The target is a CdiI immunity protein domain-containing protein from Streptomyces.

Target sequence: MHFGVVVAILYCVQFSRELGESEVERIARMMLEQPFYDLTTEEEYASITAALAEDSWDRDLSWQPHDESSVRDFLRRLLERLDELRPWREPPFRALGLDR

Starting nanobody (VHH), numbered sequentially along the chain: EVQLQASGGGLVQAGGSLRLSCAASGRTDSLFIGAWFRQAPGKEREFVTAIILFSKQTSYTDSVKGRFTISRDNAKNTVYLEMNSLKPEDTAVYYCATSTTPDPEGISNPELYNYWGQGTQVTVSS

Predicted complex (target, then binder):
């Protein structure tokens, strides 16, 4: 589990006015094509799931404008979108680079 | 709490190479930026380079571009600084630092960084 996945997602959407469907799609595609922290997509998915299971986040997220309620809703929709895009690519396809 | 341990410094002749390591331990699951700063005697601590840990995106101060390379190994929670074509003006104590607060416009500001290593001496003789 790696809360840094949530931080990376927030960094990527910090300038978006709303966390809408276009941002869900963009981030989902980004996670499939260029995994954060060299994690697998399954590890990223598990990290988001674990973050959502925490009752409150004890990290400083004040550097970005979206409130925690909006972020949690965005992460749930992101997981739903990732599920719609299954099956995901597995190693070694990431190492070979022809399939994203 | 995060602890940083910098290592790999030493004495080298101009034109030589060194590789510095910075290992992080403790609560490492929210680290965002790994960076190197340096401080020569009587001078202010200055930014050298940083890497955004999730993406490998890097930034370098102009005087080291093309000679220094920052990299990271997230599995080992370690950031590296490979220094080539070293010059006497690179002589300094090199400090690694990390931040849990992503601020790409503040990446060169030492106040962004929550945690600091003790430093490792690099001495480049002519």

All structures and binding effects described here are computed, not measured.

The first variant, F54M in the binder's CDR2, ranks far lower than the starting design. F54 lies against the target's helical residues A8, Y11 and C12 and its loop residues F36 and Y37, and forms a backbone-to-backbone hydrogen bond with Y37. With methionine there, the prediction finds no reliable binding pose. Methionine is also hydrophobic, but its flexible chain probably cannot replace a broad, rigid ring among these aromatic side chains.

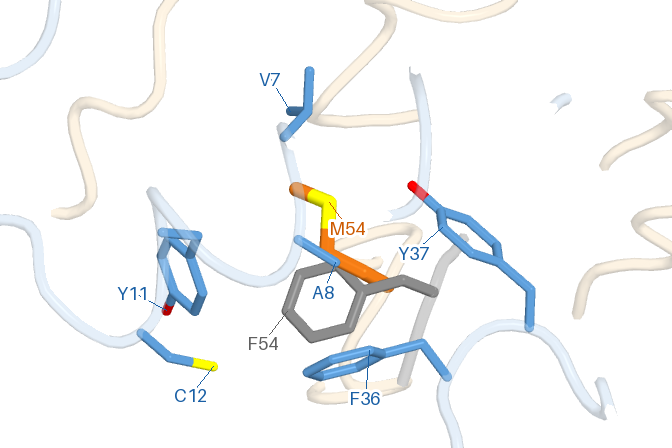
F54M, with the old side chain in gray, the new one in orange, and target residues including A8, Y11, C12, F36 and Y37 in blue. In every panel, a dashed line is a polar contact in that particular model; only those that persist from model to model count as bonds in the text.

K56R, also in CDR2, leaves the ranking about level. The lysine only grazes the target's D38, whereas arginine forms a salt bridge with it. D38 already pairs with the binder's framework residue R72, so a second positive partner may add little. The starting design remains the current lead.

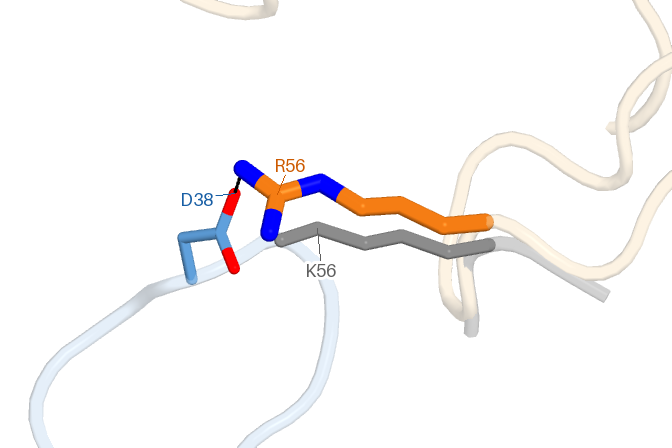
K56R beside target residue D38.

Combining F54L with P102L in CDR3 gives a variant that ranks far lower. In the current lead, P102 rests on the target's V7, Y11 and W63, so both mutations alter well-packed positions, and no dependable pose emerges. Leucine lacks both the flat face of phenylalanine and the backbone restraint of proline. Either loss could matter, and this variant cannot separate them.

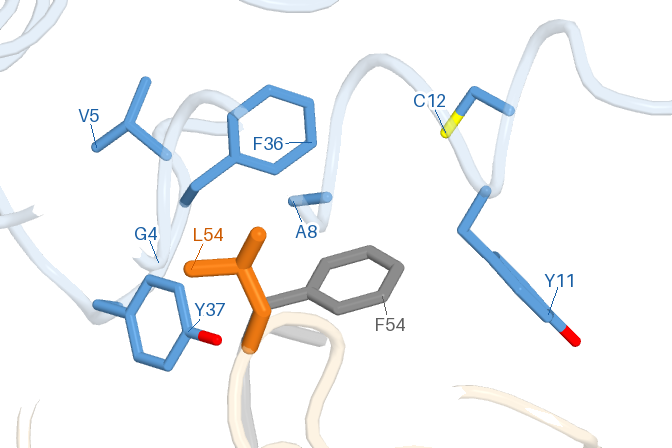
F54L, with the variant laid onto the earlier design's pose, near target residues including A8, Y11, F36 and Y37.

D29E/T101S ranks lower. In CDR1, the longer glutamate keeps the aspartate's salt bridge to target R59 and its backbone hydrogen bond with G4, while trading a hydrogen bond to H2 for packing on F3. In CDR3, serine lacks threonine's methyl group and gives up the contact with target W63. The binder's F32 and P102 also lose target V7, and F54 loses C12. Thinner hydrophobic packing may explain the drop, although it cannot be assigned to either mutation alone.

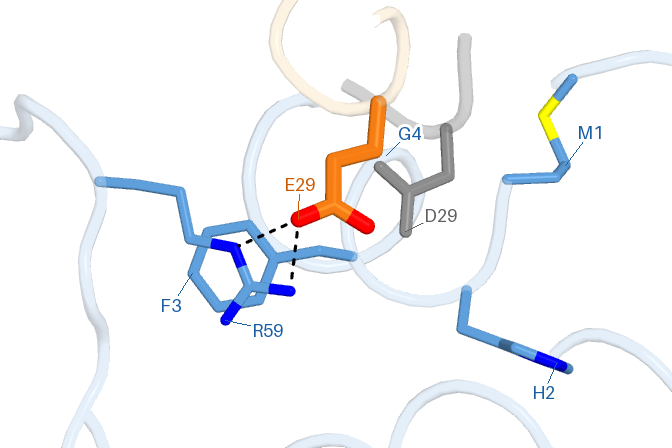
D29E near target residues H2, F3, G4 and R59.

F32I/T100L ranks higher and becomes the current lead. In CDR1, isoleucine keeps the phenylalanine's contacts with target V7 and Y11 and adds W63. In CDR3, L100 brushes W63, where threonine had no lasting contact. Elsewhere, the binder's D29 gains packing on target F3 but loses its hydrogen bond to H2, and L31 and L53 lose their respective hydrogen bond and packing with target Y37. Better nonpolar coverage of W63 plausibly outweighs these losses, with the credit belonging to the pair.

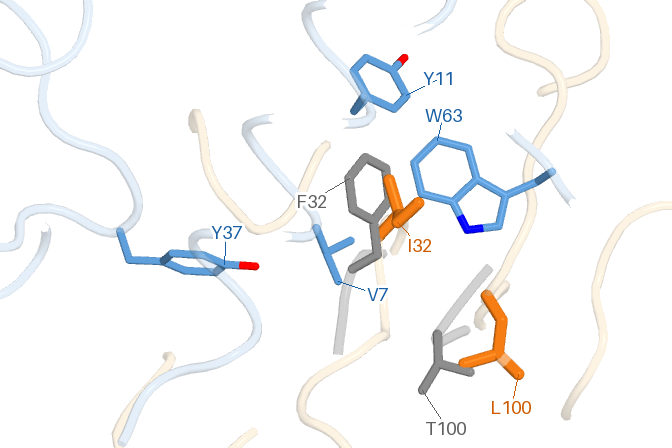
F32I/T100L with target residues V7, Y11, Y37 and W63.

With S55M added in CDR2, the design ranks far higher. The small, polar serine makes no persistent contact with the target, while methionine reaches the ring of target Y11. A long nonpolar side chain next to the binder's F54 probably extends the hydrophobic surface gathered around that tyrosine. This variant takes over as the current lead.

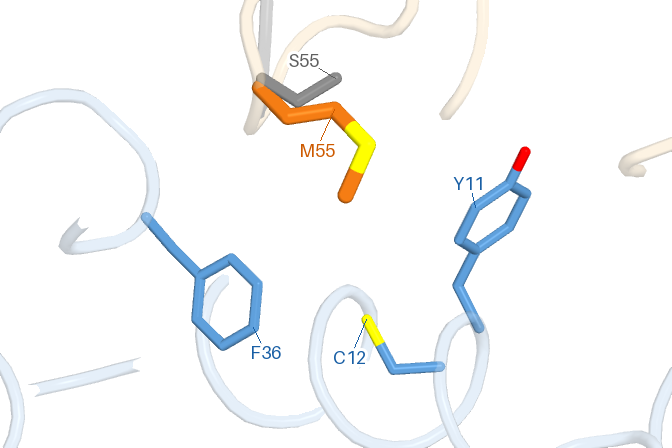
S55M near target residues Y11, C12 and F36.

The CDR1 pair R27N/L31V ranks far lower. R27 donates a hydrogen bond to the backbone of target D58, although it also sits near the like charge of R59. The shorter, neutral asparagine holds no contact at all. V31 makes a backbone hydrogen bond to target Y37, which L31 only skims, but the binder's D29 stops packing on F3. Losing the arginine's reach to D58 is a plausible cause, though the valine may contribute.

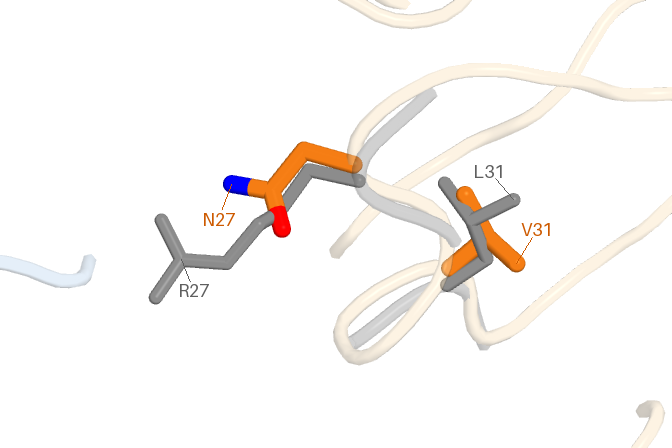
R27N/L31V, with the old binder laid onto the new pose and no target residue close enough to be drawn.

I32L also ranks far lower than the current lead. Isoleucine touches the target's V7, Y11 and W63, while leucine retains only V7. The two side chains have the same size and similar hydrophobicity, but branch at different carbons. Shape therefore seems to decide whether this position reaches both aromatic rings.

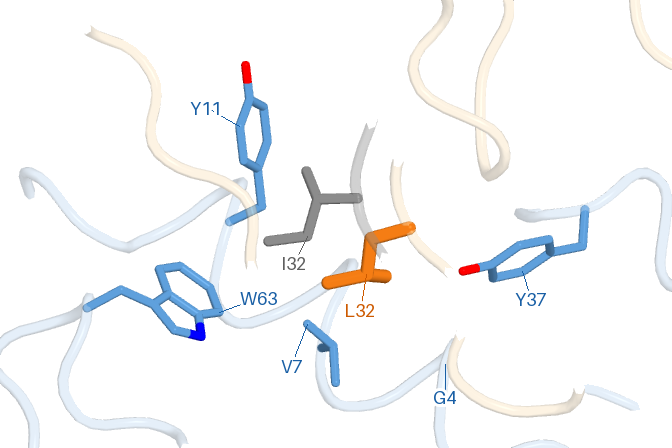
I32L among target residues including V7, Y11 and W63.

The next variant, F54L/L100T, ranks far lower. It removes the ring that meets the target's A8, Y11, F36 and Y37, along with a leucine that lightly touches W63, and its placement on the target becomes uncertain. Threonine at position 100 was compatible with a defined pose in the starting design, so suspicion falls mainly on F54L, though that mutation is not tested alone.

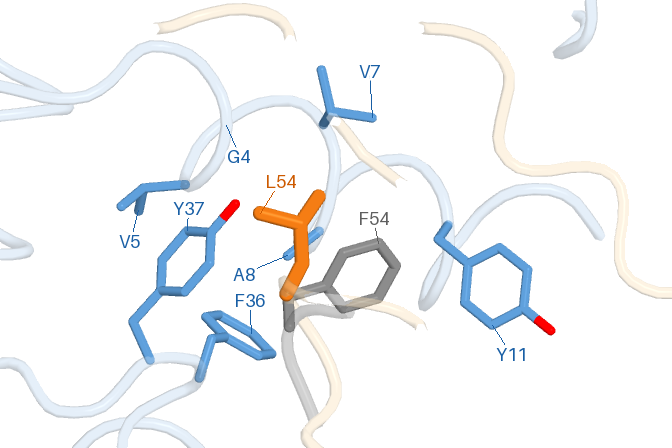
F54L with target residues including A8, Y11, F36 and Y37.

On its own, F54T ranks far lower, and again there is no trustworthy pose. Threonine is short and partly polar, and is unlikely to span the space from the target helix at A8 and Y11 to the loop at F36 and Y37. The backbone hydrogen bond to Y37 is chemically possible with threonine too, but it may depend on the phenylalanine ring holding CDR2 in place.

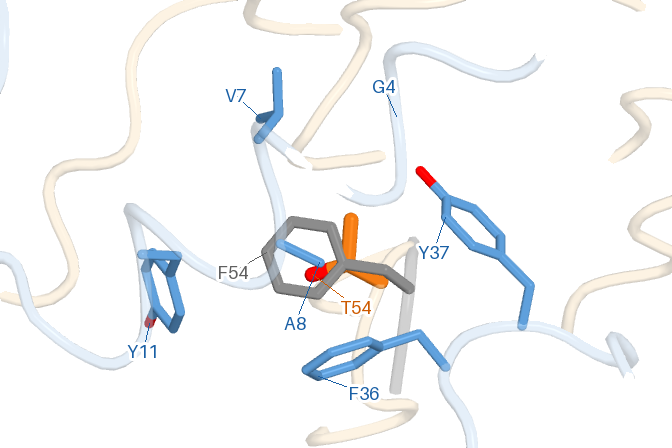
F54T facing target residues including A8, Y11, F36 and Y37.

For M55K/L100T, the ranking is lower. Lysine is about as long as methionine, but it ends in a charge and fails to keep the packing on target Y11. T100 grazes target W63 much as L100 does. The contacts thus point toward position 55, consistent with the earlier gain from methionine, although an effect of L100T cannot be excluded.

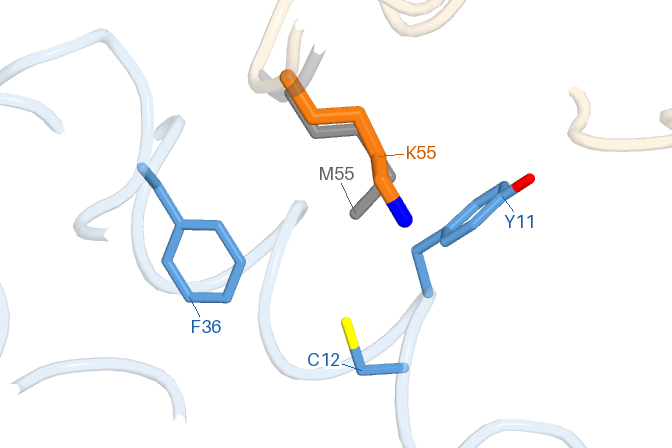
M55K near target residues Y11, C12 and F36.

D29S ranks far lower. The aspartate packs on target F3, hydrogen-bonds backbone to backbone with G4 and forms a salt bridge with R59. Serine keeps only glancing contacts with H2 and G4. The effect spreads along CDR1, as R27 loses its hydrogen bond to target D58 and I32 loses target Y11. The negative charge appears to help anchor the whole loop, which fits the milder decline of the variant carrying glutamate.

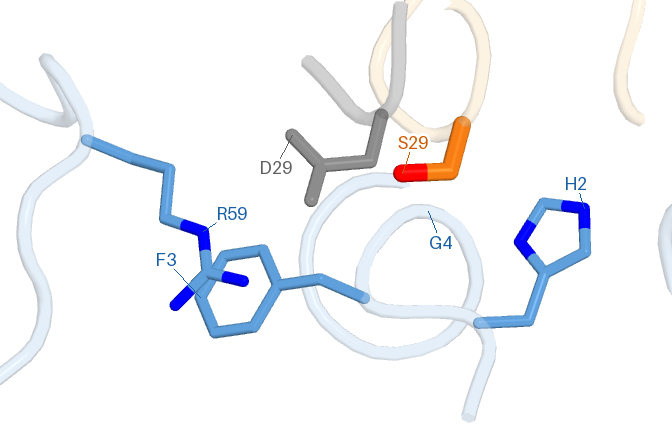
D29S with target residues H2, F3, G4 and R59.

Introducing I52K in CDR2 yields a variant that ranks lower. Lysine packs on target Y11, which the isoleucine only just reaches, but the binder's I32 loses its own contact with that ring. The new contact may come at the expense of a more useful one, and it may also bring a charge into largely nonpolar surroundings. The current lead still carries F32I/S55M/T100L.

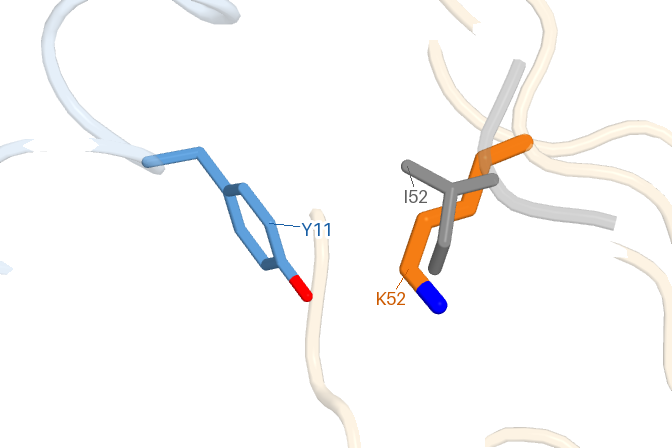
I52K beside target residue Y11.

F54N/T101I ranks far lower. A small polar amide replaces the ring lying against target A8, Y11, F36 and Y37, and a bulkier side chain replaces the threonine on target W63. No pose is predicted with confidence. This matches every other replacement of F54, so the variant says little about isoleucine at position 101.

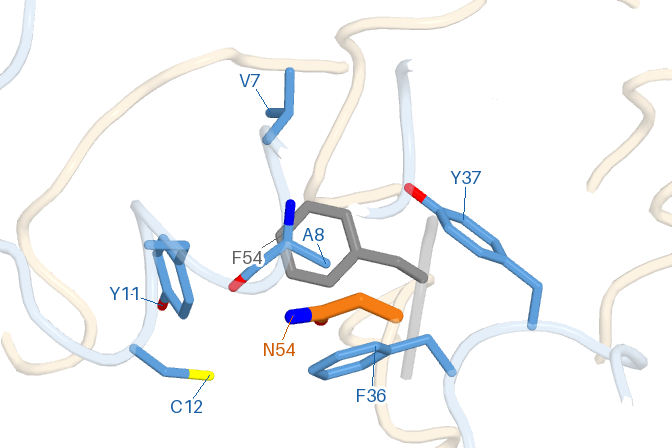
F54N near target residues including A8, Y11, F36 and Y37.

I33Y in CDR1 ranks higher and is kept in the current lead. Isoleucine has no stable target contact here, and tyrosine makes only a light one with target Y11, while the binder's T101 stops packing on target W63. These contacts do not readily explain the gain. The larger ring may support the neighboring binder loops or help enclose Y11.

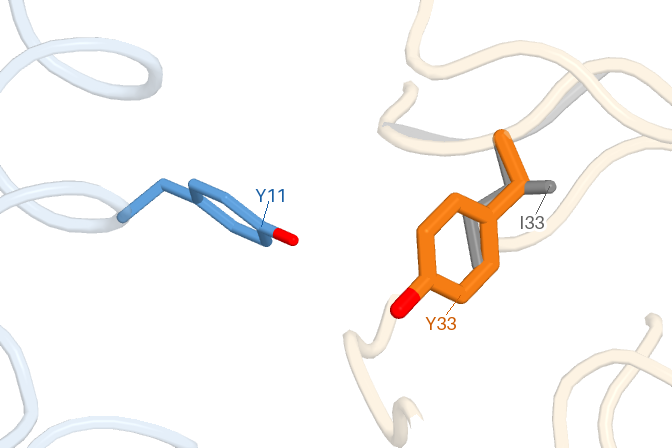
I33Y beside target residue Y11.

D29M/I32F ranks far lower. Methionine gives up the aspartate's interactions with target F3, G4 and R59 and merely brushes M1. F32 keeps the isoleucine's contacts with target Y11 and W63 and adds V7, and the binder's Y33 now packs on Y11. However, M55 loses target Y11, and R27 loses both its hydrogen bond and its salt bridge to target D58. The resemblance to D29S suggests that removing the acid is costly, though the bulkier F32 could share responsibility.

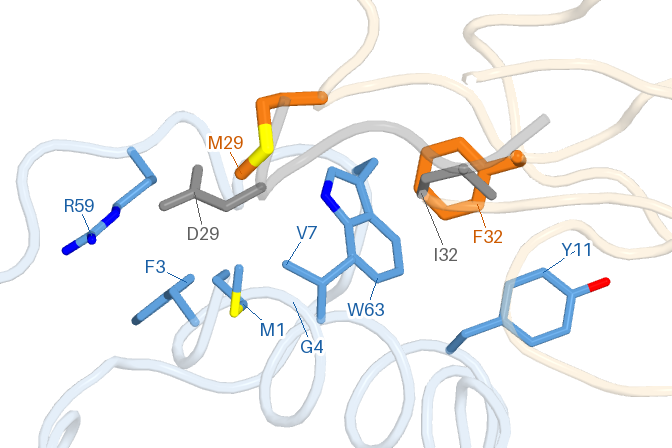
I32F/D29M with target residues including M1, F3, G4, Y11, R59 and W63.

The best design overall carries F32I/I33Y/S55M/T100L. It ranks far higher than the starting design, and its interface is predicted with confidence.

Final sequence: EVQLQASGGGLVQAGGSLRLSCAASGRTDSLIYGAWFRQAPGKEREFVTAIILFMKQTSYTDSVKGRFTISRDNAKNTVYLEMNSLKPEDTAVYYCATSLTPDPEGISNPELYNYWGQGTQVTVSS

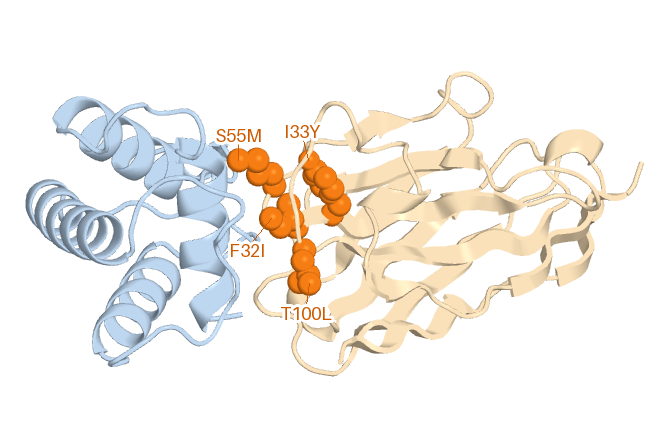
The final complex, with the target in pale blue, the binder in pale orange and the side chains that differ from the start as orange spheres.

For this target, the predictions favor a closely fitted hydrophobic surface around its Y11. The binder's F54 bridges the helix at A8 and Y11 and the loop at F36 and Y37, and every variant lacking that phenylalanine loses a reliable pose. The binder's I32 and P102 each cover target Y11 and W63, while I52 and M55 pack on Y11. Position 32 favors the branching of isoleucine over that of leucine, and position 55 favors a long, uncharged side chain. Tyrosine at 33 helps for less obvious reasons, and leucine at 100 is supported only in combination with other changes.

Around this core, the predictions favor complementary charges. The binder needs an acid at position 29, preferably aspartate on the evidence here, to pair with target R59 while its backbone bonds to G4. Its R27 engages target D58, and in the framework R72 pairs with target D38 and N74 holds target Y37, although these two framework positions are never varied. A further salt bridge to D38 brings no predicted benefit. The changes to avoid are replacing F54, neutralizing D29, swapping I32 for leucine and placing lysine beside target Y11, and shortening R27 also looks risky.